Scientist: The target is an IS1595 family transposase from Bacteroidota, possibly just one domain of it.

Target sequence: MFQGISASEFRRRFETDHDCRHFLHQSKWGTGYKCRRCGHGQFWKGRTALHARCKNCDYDESVTAYTIFHKSHMRLVKAFAITYQLTRVEEVSALQLAGLFRINFQSALLMKKKVIGVYELASGRKICGPKIRPLKIVV

The starting design is a 71-residue minibinder: DEFMEIQIAFEEDPEIQQLIKELLEKGILSEKEARIITLKTAAKYIKDFNPEEIVEIYIKLLKAYLKENQQ

In silico complex, binder last:
Amino acid sequence: MFQGISASEFRRRFETDHDCRHFLHQSKWGTGYKCRRCGHGQFWKGRTALHARCKNCDYDESVTAYTIFHKSHMRLVKAFAITYQLTRVEEVSALQLAGLFRINFQSALLMKKKVIGVYELASGRKICGPKIRPLKIVV
Amino acid sequence: DEFMEIQIAFEEDPEIQQLIKELLEKGILSEKEARIITLKTAAKYIKDFNPEEIVEIYIKLLKAYLKENQQ
């Protein structure tokens, strides 16, 4: 997801929640849209400019839907920063994440589990313990 | 975000970058090990020290790695 990006480049690119939402919009639909409910290939702007509303069935998909950020209670910029750190250092514990980002342990554990789950699905490998390879997403 | 500020401070400090480059070239640390040490240093000191103090602590740690493994 953030392969090869320095911390200063990351902060410049993901300074606001809108930056993060724009990134997700381009990642999900920048090369093509397919409605998750009916398979139609075209959309309107939905509830916001960054939602995709299916032209056929009116399903209105947010940029965070079907991502690790769906229904997150933390600000999206912070969730992106945590994800960035997990792609750089796979052995980071939930306790270390909680301390570094000043979030409760349950939130850190959930976020770590979500990132590990995406990596395992993408690689086809089950990760036993804290060894997570960085996500390979090119911007 | 305090941790992002610390990481940027590490990336922008020329002494840290020179020490890391030397440690990598000599095979004392891998890139992965350097990232782990960065995170552990920040995690250990973030609650008690400001970023400039943490930079100084990290420099001392990197020098110790280099000194212990040059002989």

Where does it sit?

Colleague: Its first and third helices cover a largely helical site, where the target's nonpolar Ala7, Leu100 and Phe101 lie among its charged Arg11, Arg88, Glu91 and Arg102. All structures and binding outcomes here are computed, and none has been measured.

Scientist: What's the effect of D1M, F3Q and Q7E together on binding?

Colleague: Negative, by prediction. In the starting binder, Asp1 touches target Phe101, Phe3 rests against target Gln85, Leu100 and Phe101, and Gln7 hydrogen-bonds to that same Gln85. The mutant can't be placed reliably. Losing the aromatic ring may hurt, but no mutation is isolated.

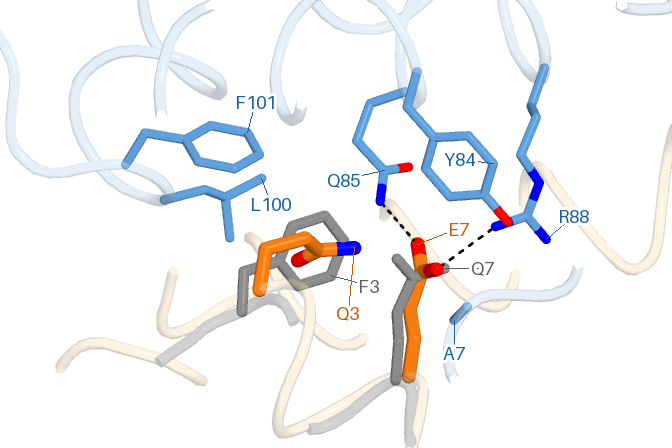
F3Q and Q7E, with old side chains gray, new ones orange, and target residues including Gln85, Leu100 and Phe101 blue. Dashes in these pictures mark polar contacts in a single prediction; a bond that most other predictions lack is treated as absent in the text.

Scientist: Does F3Y give better affinity than the starting design has?

Colleague: No, about equal predicted affinity. Tyrosine keeps the ring's contacts and adds a hydrogen bond to target Gln85, which perhaps only repays the cost of taking its hydroxyl out of water. The start remains the running best.

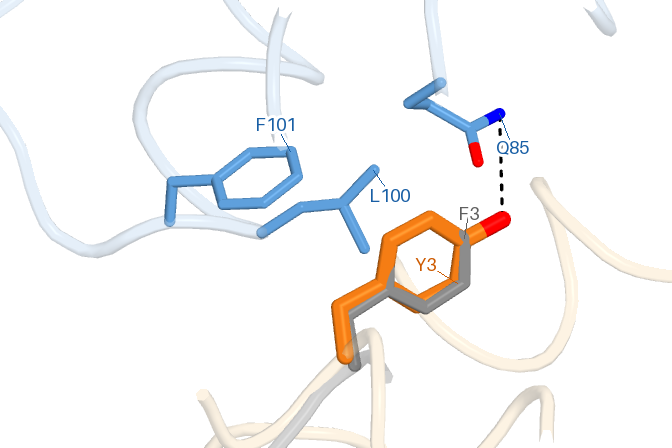
F3Y beside target Gln85, Leu100 and Phe101.

Scientist: What does I36N do to the strength of the complex?

Colleague: Nothing notable in the model. Binder Ile36, in helix 3, only grazes target Val89 and Glu91. Asparagine hydrogen-bonds to that glutamate without evident benefit, so it isn't kept.

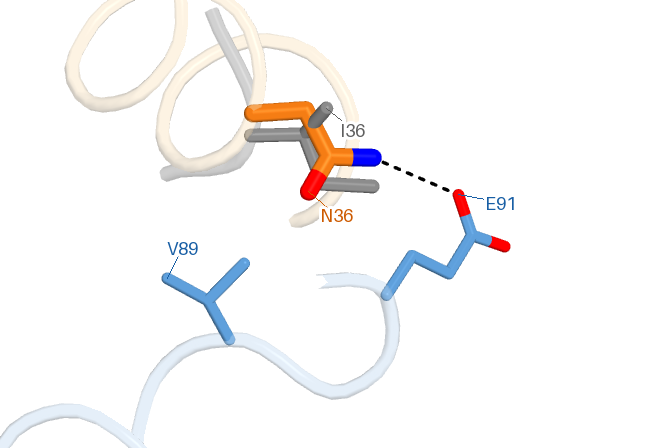
I36N near target Val89 and Glu91.

Scientist: What's the effect of Q7M, I8V and E11H?

Colleague: Negative, as computed. These helix 1 positions normally meet target Gln85 through Gln7, target Ala7, Ser8 and Arg11 through Ile8, and target Ser6 and Ala7 through Glu11, which also hydrogen-bonds to that alanine's backbone. The mutant has no dependable pose, so I can't tell which change matters.

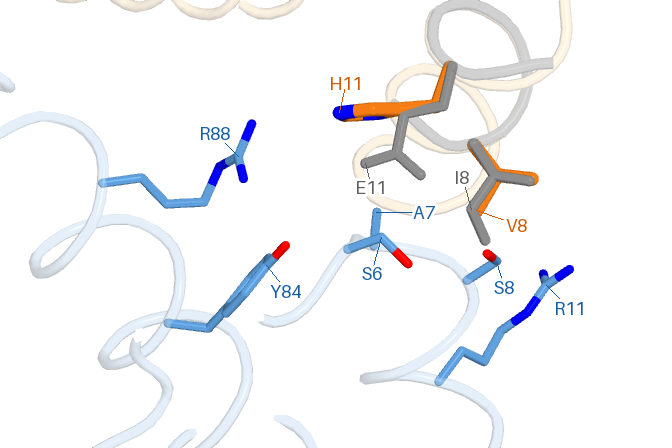
E11H and I8V laid onto the earlier pose, near target Ser6, Ala7, Ser8 and Arg11.

Scientist: Does K40Q give better affinity than the running best has?

Colleague: Yes, better predicted affinity, and it is carried forward. Either side chain, on helix 3, just brushes target Gln96. Elsewhere, binder Glu33, Ala43 and Tyr45 gain contacts with target Ile132, Gln96 and Val139, respectively, so the benefit may be indirect.

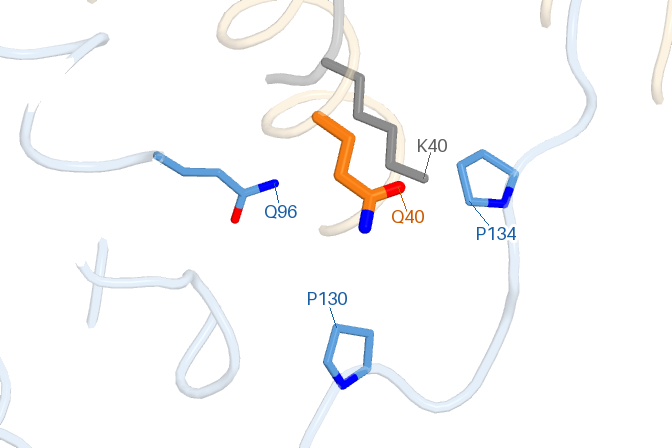
K40Q with target Gln96, Pro130 and Pro134.

Scientist: What does I37L do to the complex's strength?

Colleague: Nothing notable is predicted. This helix 3 position trades target Ile132 for target Leu135, apparently one nonpolar contact for an equivalent one. Binder Ile37 stays.

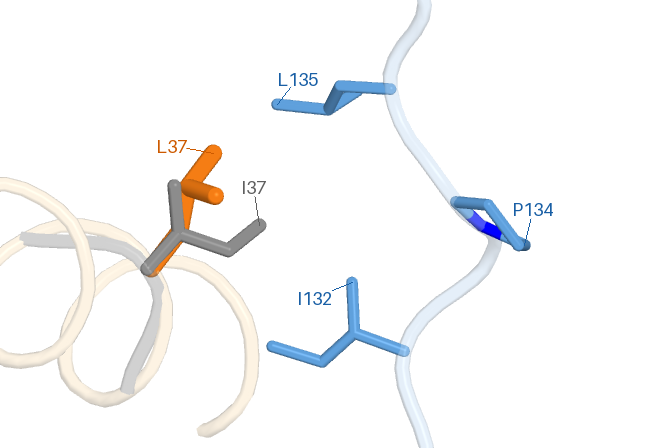
I37L with target Ile132, Pro134 and Leu135.

Scientist: What's the effect of K32N?

Colleague: Negative, by prediction. Binder Lys32, in helix 3, forms salt bridges with target Glu90 and Glu91, while the mutant's placement is uncertain. A short, neutral asparagine probably serves this acidic loop poorly.

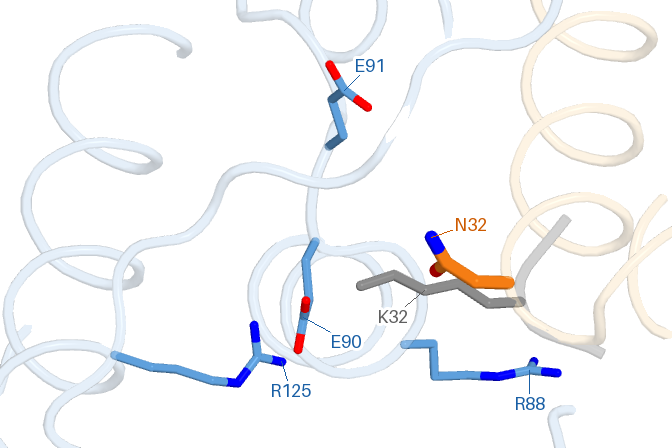
K32N near target Glu90 and Glu91.

Scientist: Does K32H with F49Y give better affinity?

Colleague: Yes, better modelled affinity, and both are kept. Binder His32 replaces the salt bridges by lying against target Glu91 and hydrogen-bonding to it. The binder's loop residue 49 loses its contact with target Val139, and binder Arg35 comes near the like charge of target Arg88. Histidine's fit may outweigh those drawbacks, but neither mutation is tested alone.

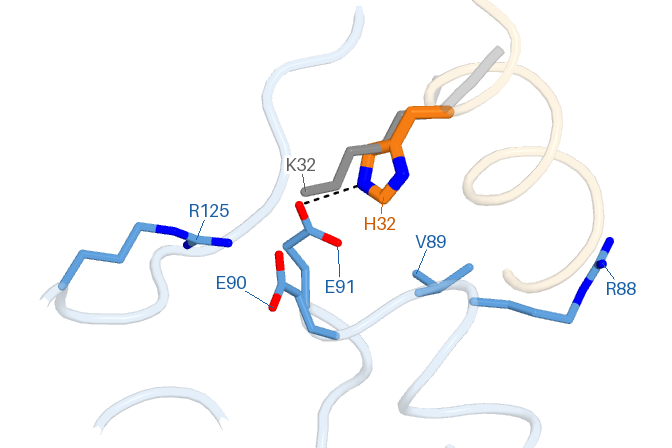
K32H near target Arg88, Glu90 and Glu91.

Scientist: What does E33P do to the strength of the complex?

Colleague: Nothing notable, as computed, so it is left out. Binder Glu33 skims target Lys131 and Ile132, and proline sits more firmly on the latter. But binder Arg35, Ile37 and Leu39 lose packing against target Arg88, Ile132 and Gln96, respectively, possibly cancelling the gain.

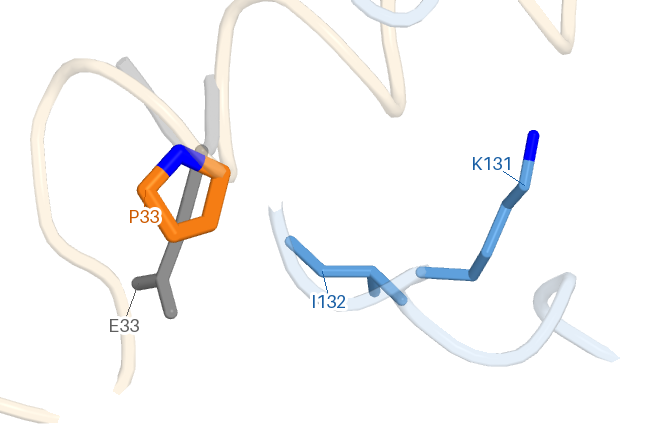
E33P beside target Lys131 and Ile132.

Scientist: What's the effect of E5Q on binding?

Colleague: Neutral in the model. Binder Glu5, in helix 1, has a salt bridge to target Arg11, whereas glutamine makes no lasting contact. The bridge seems dispensable, though the glutamate stays.

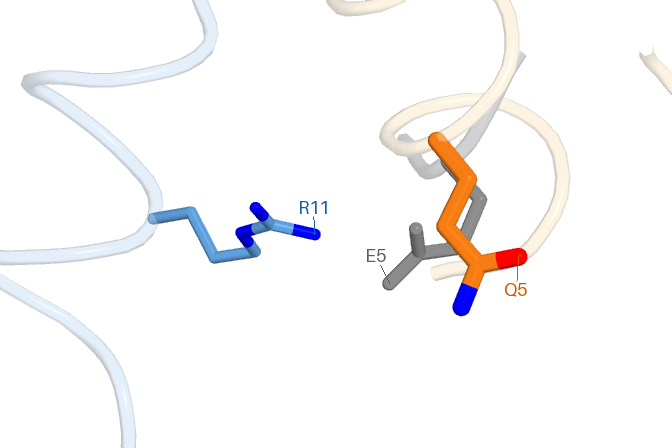
E5Q with target Arg11.

Scientist: Does L61V improve on the running best's affinity?

Colleague: Yes, predicted affinity improves, and the mutation is adopted. Binder Leu61, in helix 4, touches target Leu135, while the smaller valine has no consistent target contact. The contacts don't explain the gain.

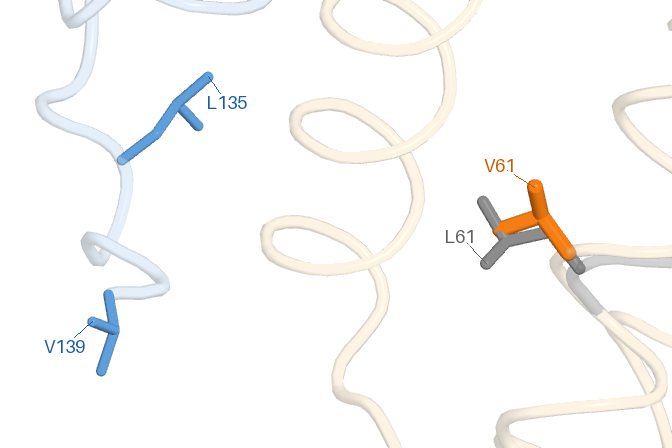
L61V with target Leu135 and Val139.

Scientist: What do I20E, A34Q and T38G do to the complex?

Colleague: They strengthen it, by prediction, and all three carry forward. Position 20 is in binder helix 2 and the others are in helix 3, and none steadily touches the target before or after. Binder Met4 gains contact with target Arg11. The helices may settle differently, but no single mutation can be credited.

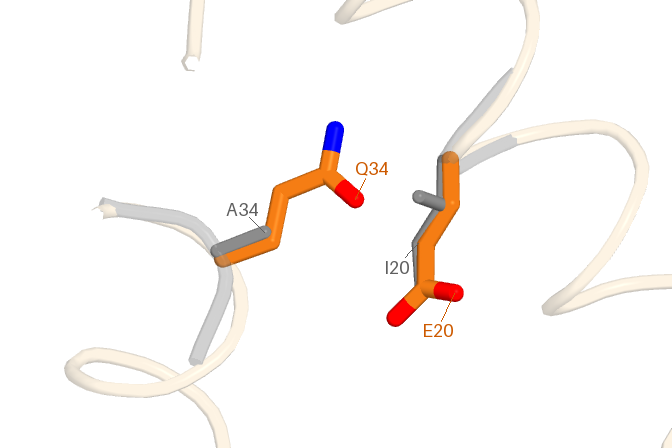
I20E and A34Q, with the old binder laid onto the new pose and no target residue close enough to draw.

Scientist: What's the effect of Q7L, N50S and K67E?

Colleague: Neutral, as modelled, and none is kept. Binder Leu7 leans on target Arg88, giving up glutamine's contact with target Ala7 and hydrogen bond to target Gln85. Nearby contacts reshuffle, with binder Glu11 exchanging packing on target Ser6 and Ala7 for a hydrogen bond to target Ser8. Binder positions 50, in a loop, and 67, in helix 4, stay off the interface.

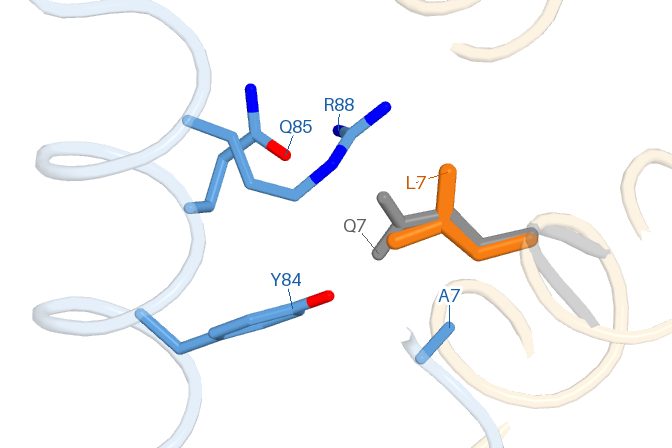
Q7L among target Ala7, Tyr84, Gln85 and Arg88.

Scientist: Do E11Y, E33R and K47N give better affinity?

Colleague: No, far poorer predicted affinity. In the running best, Glu11 holds target Ser6 and Ala7, Glu33 lies against target Ile132, and the loop's Lys47 grazes target Arg102. No trustworthy pose emerges for the mutant. Losing glutamate's hydrogen bond to the target backbone is a plausible cause, though the other mutations may contribute.

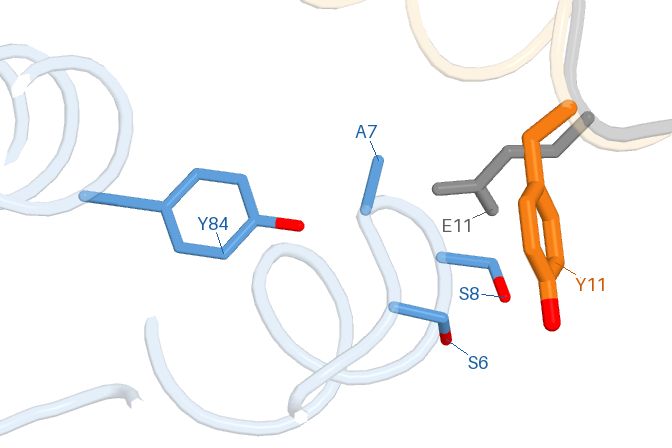
E11Y laid onto the earlier pose, near target Ser6, Ala7 and Ser8.

Scientist: What do M4F and E11F do to the complex's strength?

Colleague: They weaken it in the model. Binder Phe4 keeps methionine's contacts with target Ala7, Phe10 and Tyr84, swapping target Arg11 for Ala81. Binder Phe11 loses glutamate's contacts entirely. Binder Asp1 also leaves target Phe101, and binder Arg35 loses its hydrogen bond to target Arg88's backbone. I suspect position 11, since phenylalanine can't replace a carboxylate as an acceptor, but it isn't isolated.

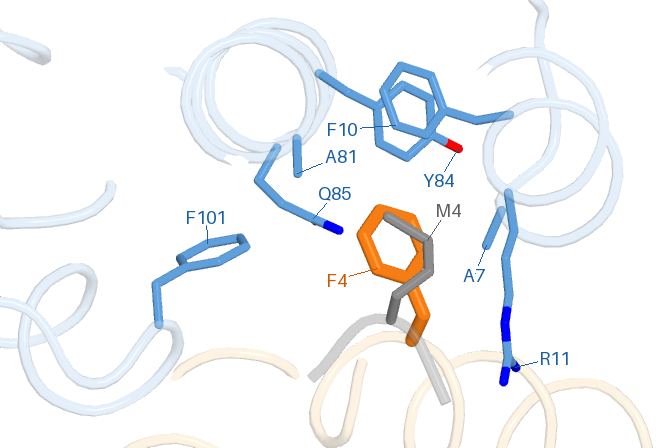
M4F among target Ala7, Phe10, Ala81 and Tyr84.

Scientist: What's the effect of E5D?

Colleague: Neutral, by prediction. Binder Glu5 has no stable target contact in the running best, and aspartate restores the salt bridge to target Arg11. Again that bridge seems to count for little, and the mutation is dropped.

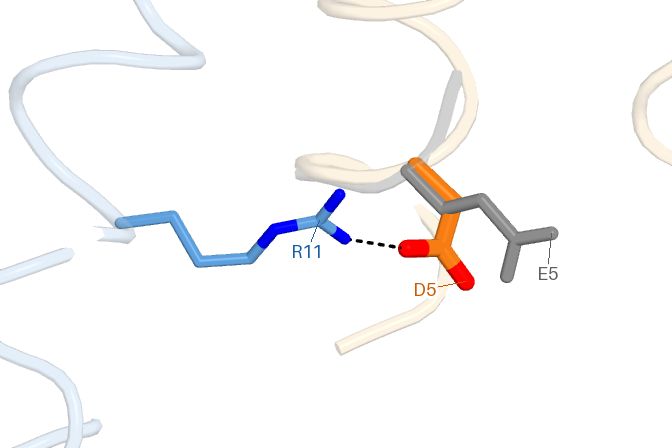
E5D with target Arg11.

Scientist: Does L24I give better affinity?

Colleague: No, about equal computed affinity. Neither side chain, in binder helix 2, engages the target. Binder Arg35 loses its hydrogen bond to target Arg88's backbone at no clear cost. Leucine stays.

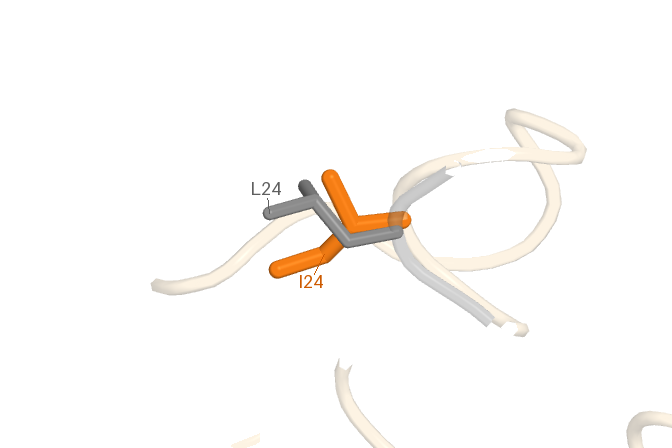
L24I, with no target residue close enough to draw.

Scientist: What do E5D and Q7L together do to the complex?

Colleague: Nothing notable is predicted, so neither is kept. Binder Asp5 gains the bridge to target Arg11, and binder Leu7 again trades target Ala7 and Gln85 for Arg88. Binder Glu11 shifts toward target Ser8, binder Leu39 reaches target Gln85, and binder Met4 leaves target Arg11. Gains and losses appear to balance.

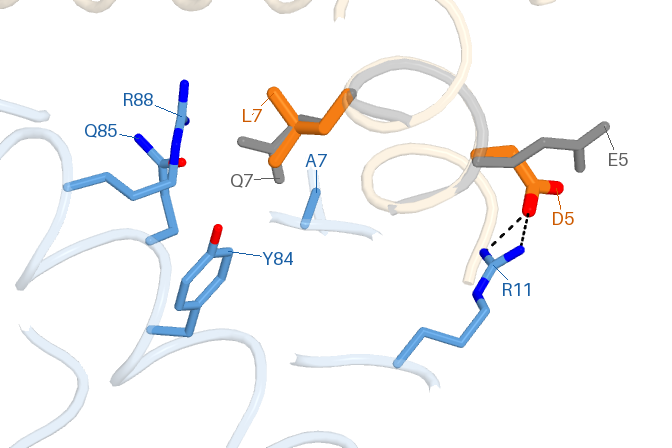
Q7L and E5D near target Arg11, Gln85 and Arg88.

Scientist: Which design is best overall?

Colleague: The one carrying I20E, K32H, A34Q, T38G, K40Q, F49Y and L61V. It is predicted to bind far better than the start, with a confidently modelled interface.

Final sequence: DEFMEIQIAFEEDPEIQQLEKELLEKGILSEHEQRIIGLQTAAKYIKDYNPEEIVEIYIKVLKAYLKENQQ

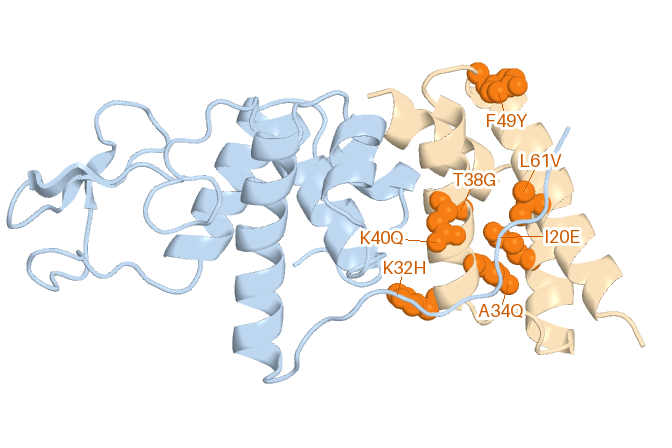
The final complex, with the target pale blue, the binder pale orange and side chains that differ from the start as orange spheres.

Scientist: So what does this target want from a binder?

Colleague: The predictions favor a nonpolar center. That means an aromatic ring at binder position 3 against target Leu100 and Phe101, binder Met4 and Ile8 around target Ala7, and binder Leu39, Ala43 and Ile46 over target Leu100. Binder Ile36, Ile37 and Tyr65 extend the interface to the target loop bearing Ile132 and Leu135.

Among polar contacts, they favor glutamate at binder position 11 for target Ala7's backbone, and histidine or lysine at 32 for target Glu91. Glutamine is preferred to lysine at 40 and valine to leucine at 61, so positions with little direct contact deserve attention, while extra hydrogen bonds or a salt bridge to target Arg11 bring little.

They argue against asparagine at 32 and, with less certainty because those mutations come in groups, against glutamine at 3 or a ring in place of binder Glu11.